Editing a nanobody against a Pediococcus DUF806 family protein

The target is a DUF806 family protein from Pediococcus: MSANALQKLIKNNLTGINAKNVYAFSINSGNVSLTDPVFLVTEILFSPSDYGGDQYNSMNEKLQVQIYYSDTTQINAEKLESDFLKLLKQNNYLVFDISGHEAVPETKTLVITYKFNHIKEI

The starting nanobody, numbered sequentially along its chain: QVQLQESGGGLVQPGGSLRLSCAASGSISNTDIVGWYRQAPGKQREPVAISVPDGATGYAEPVKGRFTISRDNAQNKVYLQMNSLKPEDTAVYYCWLLVLRTFTSSWGQGTQVTVSS

Predicted starting complex, target first:
């Protein structure tokens, strides 16, 4: 549910992307466009210690967004990722961890992983 | 390649404050991402505070309300103000820079923070 909401936010509001390349939970298409960035939204699982004894853990949601670039992707990544971070902040997704751009083993693909806390507004 | 050097670590009593500083050898632009990470003995390196373009900041849950990241792009510096320090904040603190234009990142050498009575 939370991953689907963030997926829809990105699909509907981030400009300059292929909306069909925005996935939740898994990349489940055989026909992913490699000329466009691929977004994968997942939910971050909490450890058992996050549930034991502390009642406040149920109010915070943690989400992960991975952005994949192939060697054929031609986009201004600086602008795209800056726009992405702005969009998420405007919707109360607050970044707390960033991996940097890392090679996916045995591929010509880079991935960057962003992790967010989601704070629900009233 | 940008080089980062931390300073300001040391020994402090619980409840005390420290300000960490990180000097960059090159320019930090408003589109660069900067952050602080920490690693305690026997633990994985973990995020502490991150500053992204347009001035947005994010904090790890254990430090929210106590730590503040700031940056001075004109001076090529990043800061971490640490207030109300606790023994569990004891770690080596690393400055981190991500240059989105080039997909490159840099780590500082780290500065030790020890919170102990």
């Amino acid at each position: 549910m939370s991953a689907n909401a963030l997926q829809k936010l990105i699909k509907n509001n981030l400009t300059g992307i292929n909306a069909k390349n925005v996935y939740a939970f898994s990349i489940n298409s055989g026909n992913v466009s490699l000329t466009d960035p691929v977004f994968l939204v997942t939910e971050i699982l909490f450890s058992p210690s996050d549930y034991g004894g502390d009642q406040y853990n149920s109010m915070n949601e943690k989400l992960q967004v991975q952005i994949y670039y192939s060697d054929t992707t031609q986009i201004n990544a600086e602008k795209l990722e800056s726009d992405f971070l702005k969009l998420l902040k405007q919707n109360n997704y607050l970044v707390f961890d960033i991996s940097g751009h890392e090679a996916v083993p045995e591929t010509k693909t880079l991935v960057i992983t962003y992790k967010f806390n989601h704070i629900k507004e009233i | 390649q940008v080089q980062l050097q931390e300073s300001g670590g040391g020994l402090v009593q619980p409840g005390g404050s420290l300000r960490l500083s990180c000097a960059a050898s090159g320019s930090i632009s408003n589109t660069d991402i900067v952050g602080w990470y920490r690693q305690a003995p026997g633990k994985q390196r973990e995020p502490v505070a991150i500053s992204v373009p347009d001035g947005a900041t994010g904090y790890a849950e254990p430090v929210k309300g106590r730590f503040t990241i700031s940056r001075d792009n004109a001076q090529n510096k990043v800061y971490l103000q640490m207030n109300s320090l606790k023994p569990e904040d004891t770690a080596v603190y690393y400055c981190w820079l991500l240059v989105l234009r080039t997909f490159t990142s840099s780590w500082g050498q780290g500065t030790q923070v020890t919170v102990s009575s």

All structures and binding changes here are computational predictions, not measurements.

Problem: Do glycine 58 to proline in CDR2 and leucine 98 to isoleucine in CDR3 leave predicted binding better or worse than in the parent, the best design so far?

Solution: Far worse, with no reliable bound structure. The binder's Gly58 only grazes target Val95, while its Leu98 rests against target Gly100 and His101. Proline restricts the backbone and isoleucine branches closer to it, so either could spoil the fit.

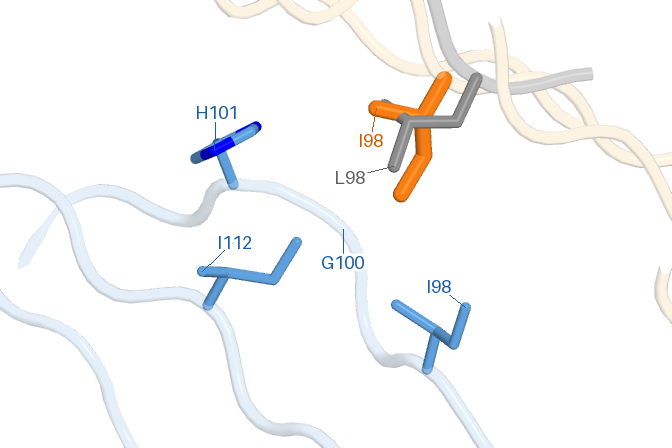
Leucine 98 to isoleucine near target Ile98, Gly100 and His101, with the old side chain gray, the new orange and target residues blue. Only one of the repeated predictions is pictured each time, with dashes for its possible hydrogen bonds; some don't hold up in repeat predictions, and the text doesn't count them.

Problem: Do glycine 55 to alanine and tyrosine 59 to lysine, both in CDR2, undermine the parent's predicted binding?

Solution: No, they build on it, and this design becomes the parent. Tyr59 brushes target Val95, Phe96 and Asn117, but Lys59 makes no lasting contact, nor does position 55 before or after. The contacts do not explain the gain.

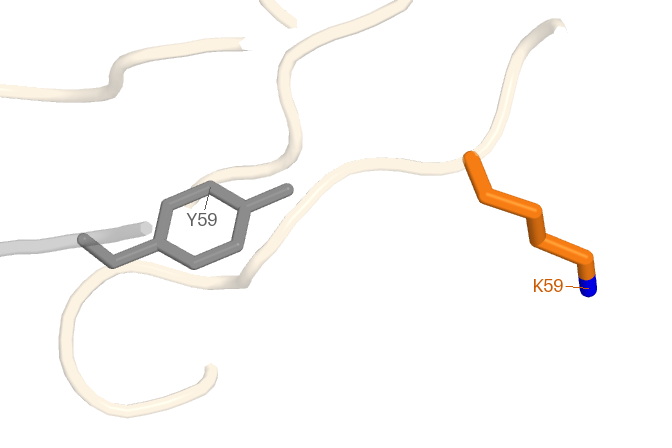
Tyrosine 59 to lysine, with the old binder overlaid on the new pose and no target residue near enough to draw.

Problem: With threonine 31 to isoleucine in CDR1 and isoleucine 50 to valine in CDR2, is predicted affinity enhanced?

Solution: No, it is greatly diminished, and the binder's placement is uncertain. Thr31 hydrogen-bonds to target Glu78, which isoleucine's side chain cannot do. Valine may also be too short to replace Ile50 against target Val95, Phe96 and Ile98.

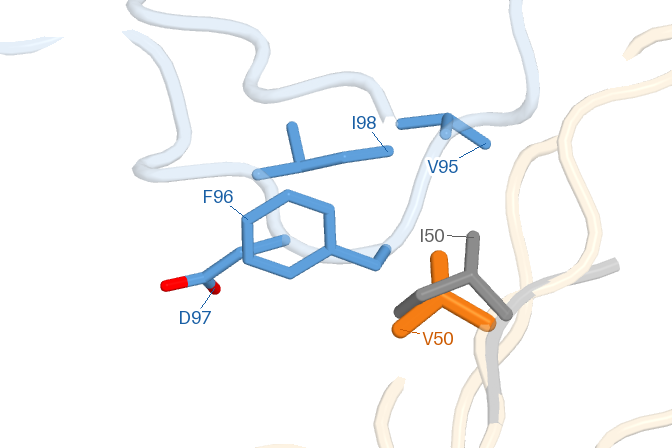
Isoleucine 50 to valine, overlaid on the parent's pose beside target Val95, Phe96, Asp97 and Ile98.

Problem: Is a design with isoleucine 50 to alanine and, in CDR3, leucine 100 to valine predicted to bind better, worse or the same?

Solution: Much worse, with no trustworthy complex. Both edits shorten contacting side chains: Ile50 on the target's strand, and Leu100 against Glu78 and Glu81 on its helix. Lost nonpolar surface is a plausible cause.

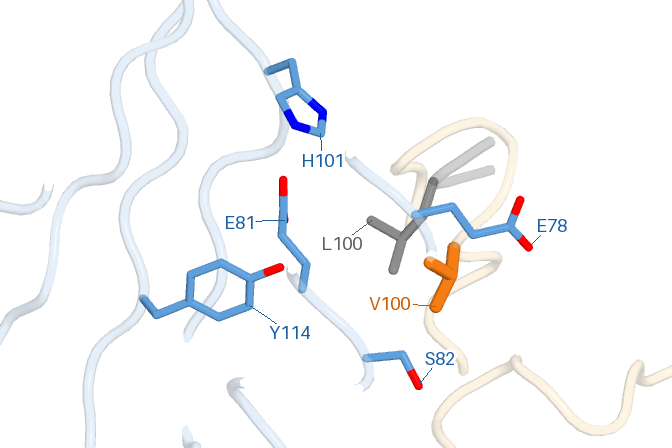
Leucine 100 to valine near target Glu78 and Glu81.

Problem: Do threonine 31 to alanine and leucine 98 to tyrosine leave modelled binding better or worse?

Solution: Far worse. Ala31 still touches target Glu78 but loses the hydrogen bond. Tyr98 keeps leucine's contacts and hydrogen-bonds to target His101, including its backbone, while the binder's Pro53 gains contact with target Ser82 and Leu85. However, framework Tyr37 loses its bond to the backbone of target Ile98, and the binder's Phe103 leaves target Tyr69. The new bonds apparently cannot repay these losses.

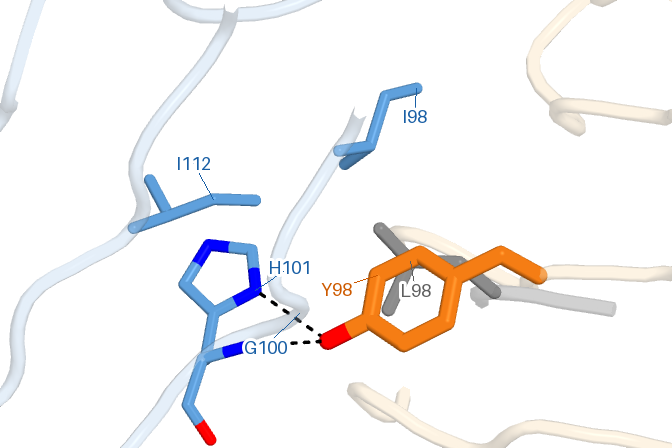
Leucine 98 to tyrosine beside target Gly100 and His101.

Problem: Do threonine 31 to asparagine and, in CDR2, proline 53 to tyrosine undermine predicted binding?

Solution: No, the design keeps pace, and the parent stays. Asn31 preserves the hydrogen bond to target Glu78, suggesting that an amide can replace the hydroxyl. Tyr53 reaches target Lys86, whereas proline has no stable contact. That gain may be offset as the binder's Ile50 and Val52 lose target Ile98 and Val95, respectively.

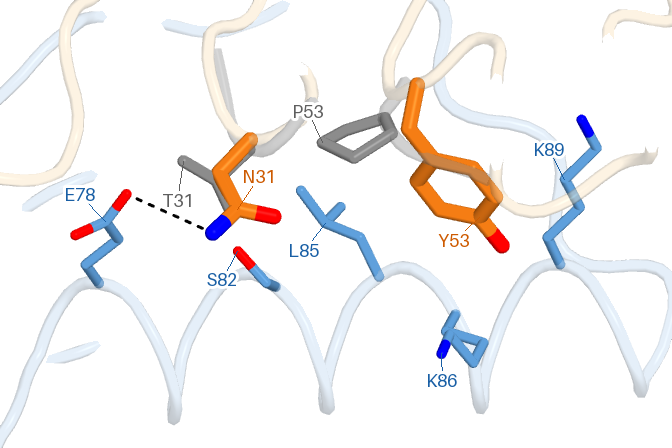
Threonine 31 to asparagine and proline 53 to tyrosine near target Glu78 and Lys86.

Problem: Does threonine 31 to alanine with leucine 100 to histidine enhance computed affinity?

Solution: No, it falls sharply, and the binding arrangement is unresolved. Both original residues meet target Glu78. Alanine removes a hydrogen-bond donor, and histidine's rigid, polar ring may fit poorly where leucine lies along target Glu78 and Glu81.

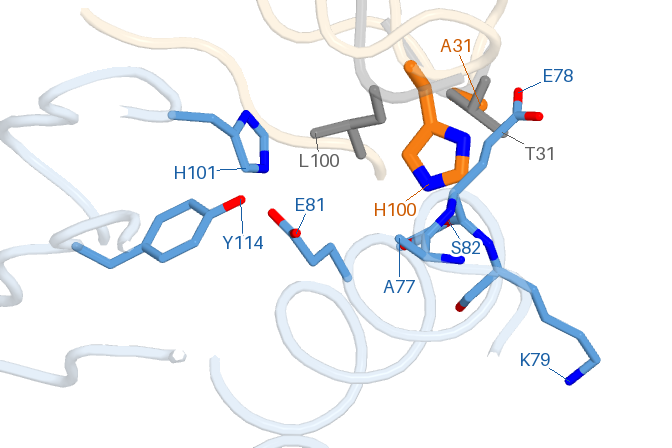
Leucine 100 to histidine and threonine 31 to alanine, overlaid on the parent's pose near target Glu78 and Glu81.

Problem: Is isoleucine 33 to valine in CDR1, with aspartate 54 to tryptophan in CDR2, expected to bind better, worse or the same?

Solution: Much worse. Ile33 touches target Leu85 and Ile98, but valine reaches only Ile98. Asp54 forms a salt bridge with target Lys89, whereas uncharged tryptophan merely skims target Ser82. The binder shifts, its Val52 leaving target Leu85 and its Leu98 leaving target His101. Either edit could contribute.

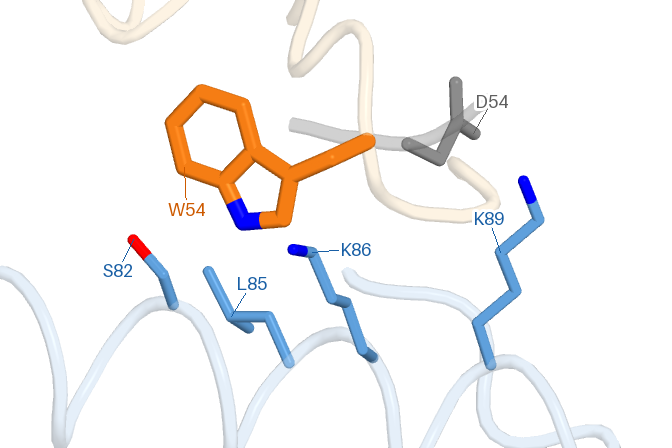
Aspartate 54 to tryptophan near target Ser82 and Lys89.

Problem: Do threonine 31 to serine and, in CDR3, phenylalanine 103 to methionine leave predicted binding better or worse?

Solution: Better, and both edits pass into the new parent. Serine keeps the hydroxyl and its bond to target Glu78. Met103 retains phenylalanine's contacts with target Tyr69 and His101 but gives up Ala77 and Leu110. A flexible chain may settle more easily here, though neither edit can be credited alone.

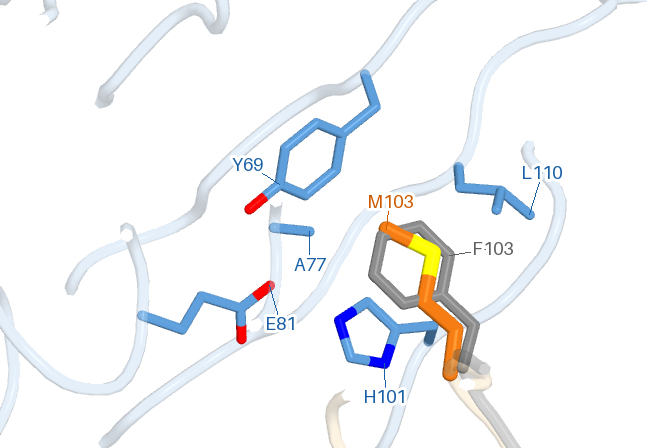
Phenylalanine 103 to methionine among target Tyr69, Ala77, His101 and Leu110.

Problem: Do valine 52 to phenylalanine in CDR2 and methionine 103 to isoleucine undermine the new parent's predicted binding?

Solution: Yes, severely, leaving no dependable model of the complex. Val52 sits against target Leu85, where a ring may be too bulky. Shorter, branched isoleucine may also miss methionine's contacts with target Tyr69 and His101.

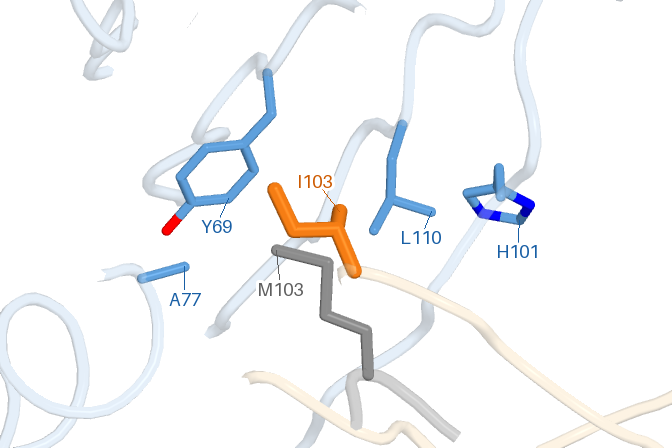
Methionine 103 to isoleucine near target Tyr69 and His101.

Problem: Does isoleucine 33 to glycine with leucine 98 to asparagine enhance predicted affinity?

Solution: No, it is greatly diminished. Gly33 loses the contact with target Ile98, and Asn98 only brushes target Gly100, His101 and Ile112, where leucine sits firmly on Gly100. The binder moves: its Val52 leaves target Leu85, and its Asp54 hydrogen-bonds to target Ser82 and, backbone to backbone, Lys86. These polar gains seem a poor trade for nonpolar packing.

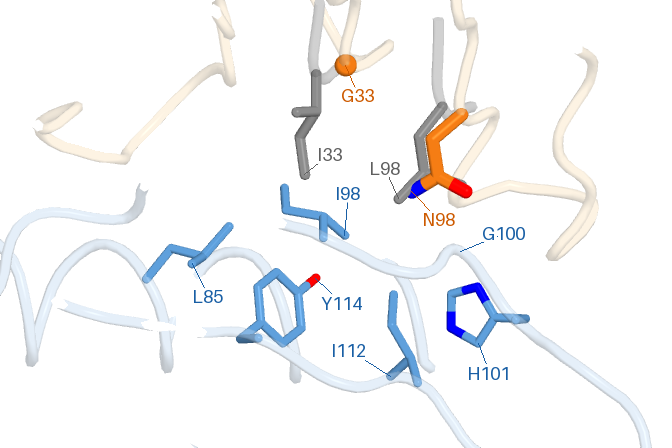
Leucine 98 to asparagine and isoleucine 33 to glycine near target Ile98, Gly100 and His101.

Problem: Is serine 31 to aspartate with leucine 98 to tyrosine predicted to bind better, worse or the same?

Solution: Far worse, and the binder finds no convincing position. Aspartate replaces the hydroxyl bonded to target Glu78 with a like charge, inviting repulsion. Tyrosine may crowd target Gly100, as is also possible in its earlier pairing with Ala31.

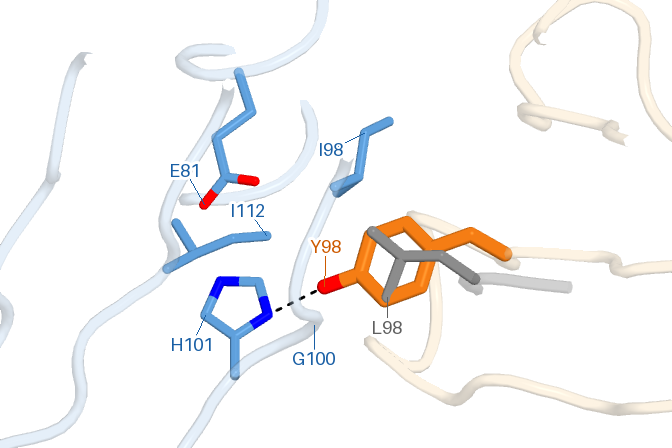
Leucine 98 to tyrosine near target Ile98, Gly100 and His101.

Problem: Do valine 52 to phenylalanine and aspartate 54 to glycine leave computed binding better or worse?

Solution: Much worse, without a credible bound arrangement. Asp54 has no persistent contact in this parent, so suspicion falls again on the ring near target Leu85. Still, glycine could loosen the loop.

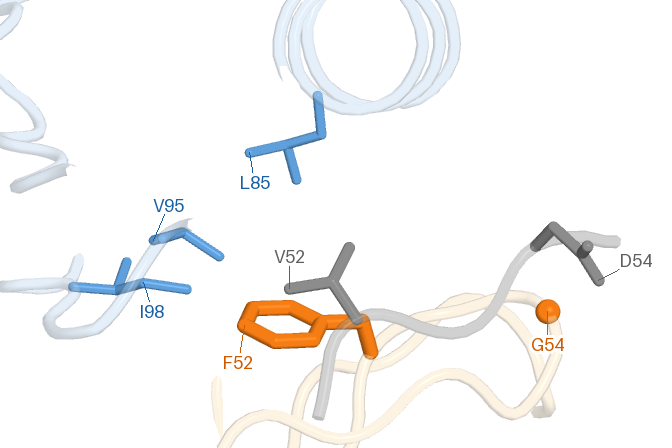
Valine 52 to phenylalanine and aspartate 54 to glycine, with target Leu85, Val95 and Ile98.

Problem: Do valine 52 to tyrosine and leucine 100 to histidine undermine modelled binding?

Solution: Yes, badly, and the binding mode is unclear. Rings replace aliphatic side chains against target Leu85 and against target Glu78 and Glu81. Both changes echo earlier losses, suggesting a poor fit, but neither is isolated.

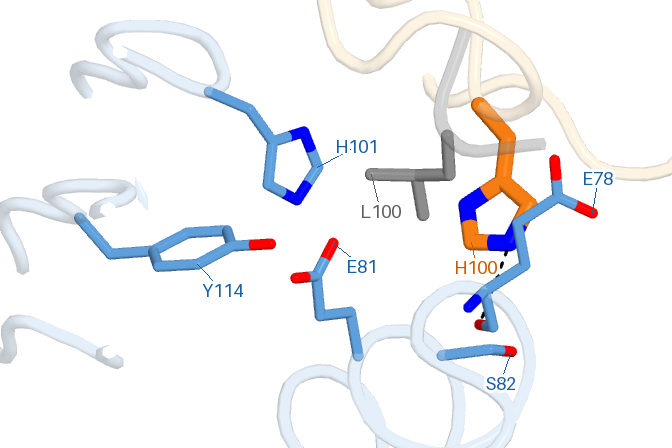
Leucine 100 to histidine beside target Glu78 and Glu81.

Problem: Does isoleucine 33 to glutamate with isoleucine 50 to valine enhance expected affinity?

Solution: No, it drops steeply, with no reliable placement. Both isoleucines contact target Ile98. Glutamate would bring charge to this hydrophobic spot, while valine may cover less of target Phe96, Asp97 and Ile98.

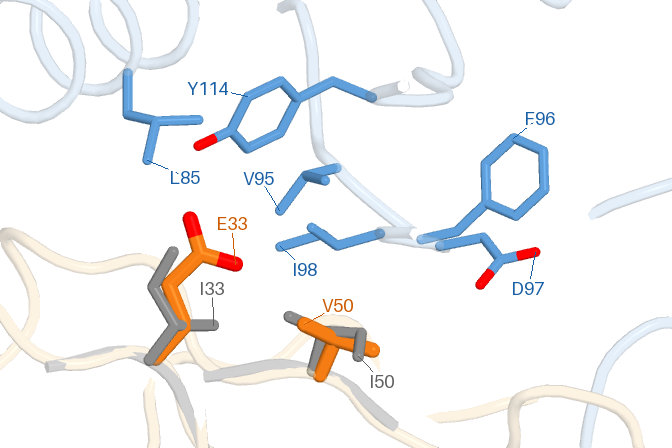
Isoleucine 50 to valine and isoleucine 33 to glutamate, overlaid on the parent's pose near target Phe96, Asp97 and Ile98.

Problem: Is isoleucine 50 to leucine with leucine 100 to methionine predicted to bind better, worse or the same?

Solution: About the same, so the parent stays. Leu50 keeps target Phe96, Asp97 and Ile98, and Met100 keeps target Glu78 and Glu81, probably because size and nonpolar character are preserved. The binder shifts, bringing its Asp54 against target Lys86 and into a hydrogen bond with target Ser82. Its Ser31 loses packing against target Glu78, and its Val52 leaves target Leu85.

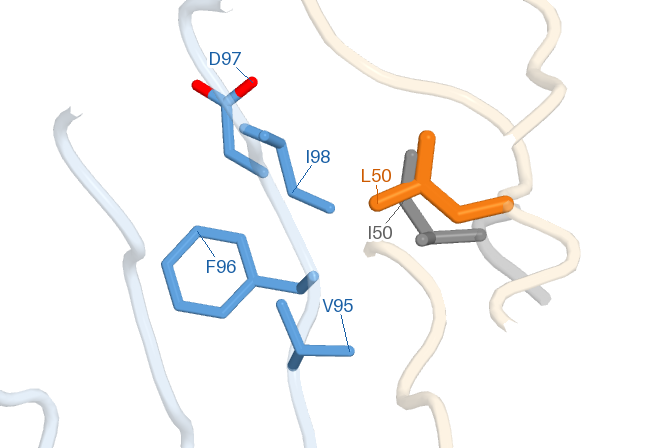
Isoleucine 50 to leucine beside target Val95, Phe96, Asp97 and Ile98.

The best design, predicted to bind better than the start, carries threonine 31 to serine, glycine 55 to alanine, tyrosine 59 to lysine and phenylalanine 103 to methionine: QVQLQESGGGLVQPGGSLRLSCAASGSISNSDIVGWYRQAPGKQREPVAISVPDAATGKAEPVKGRFTISRDNAQNKVYLQMNSLKPEDTAVYYCWLLVLRTMTSSWGQGTQVTVSS

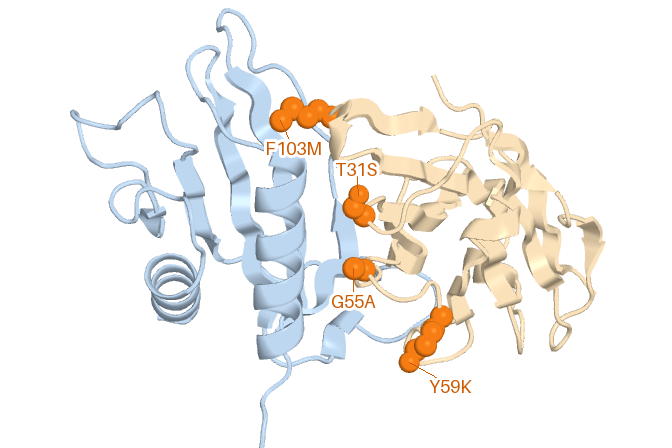
The final complex, with the target pale blue, the binder pale orange and the edited side chains as orange spheres.

The predictions favor nonpolar cover for the target's strand from Phe96 to Ile98, supplied by the binder's Ile33, Pro47, Trp96 and isoleucine or leucine at 50. The binder's Tyr37 adds hydrogen bonds to target Asp97 and the Ile98 backbone. Target Gly100 appears to suit the binder's Leu98, and target Tyr69 and His101 its flexible Met103.

On the target's helix, Glu78 favors a neutral hydrogen-bond donor at binder position 31, such as serine, threonine or asparagine, and also contacts the binder's Arg101. Leucine or methionine at binder position 100 fits along target Glu78 and Glu81, and the binder's compact Val52 meets target Leu85.

The predictions disfavor shortening binder positions 33, 50 or 100, replacing its Leu98, placing rings at 52 or 100, adding negative charge at 31 or 33, and losing the donor at 31. Because every edit comes in a pair, these preferences remain inferences.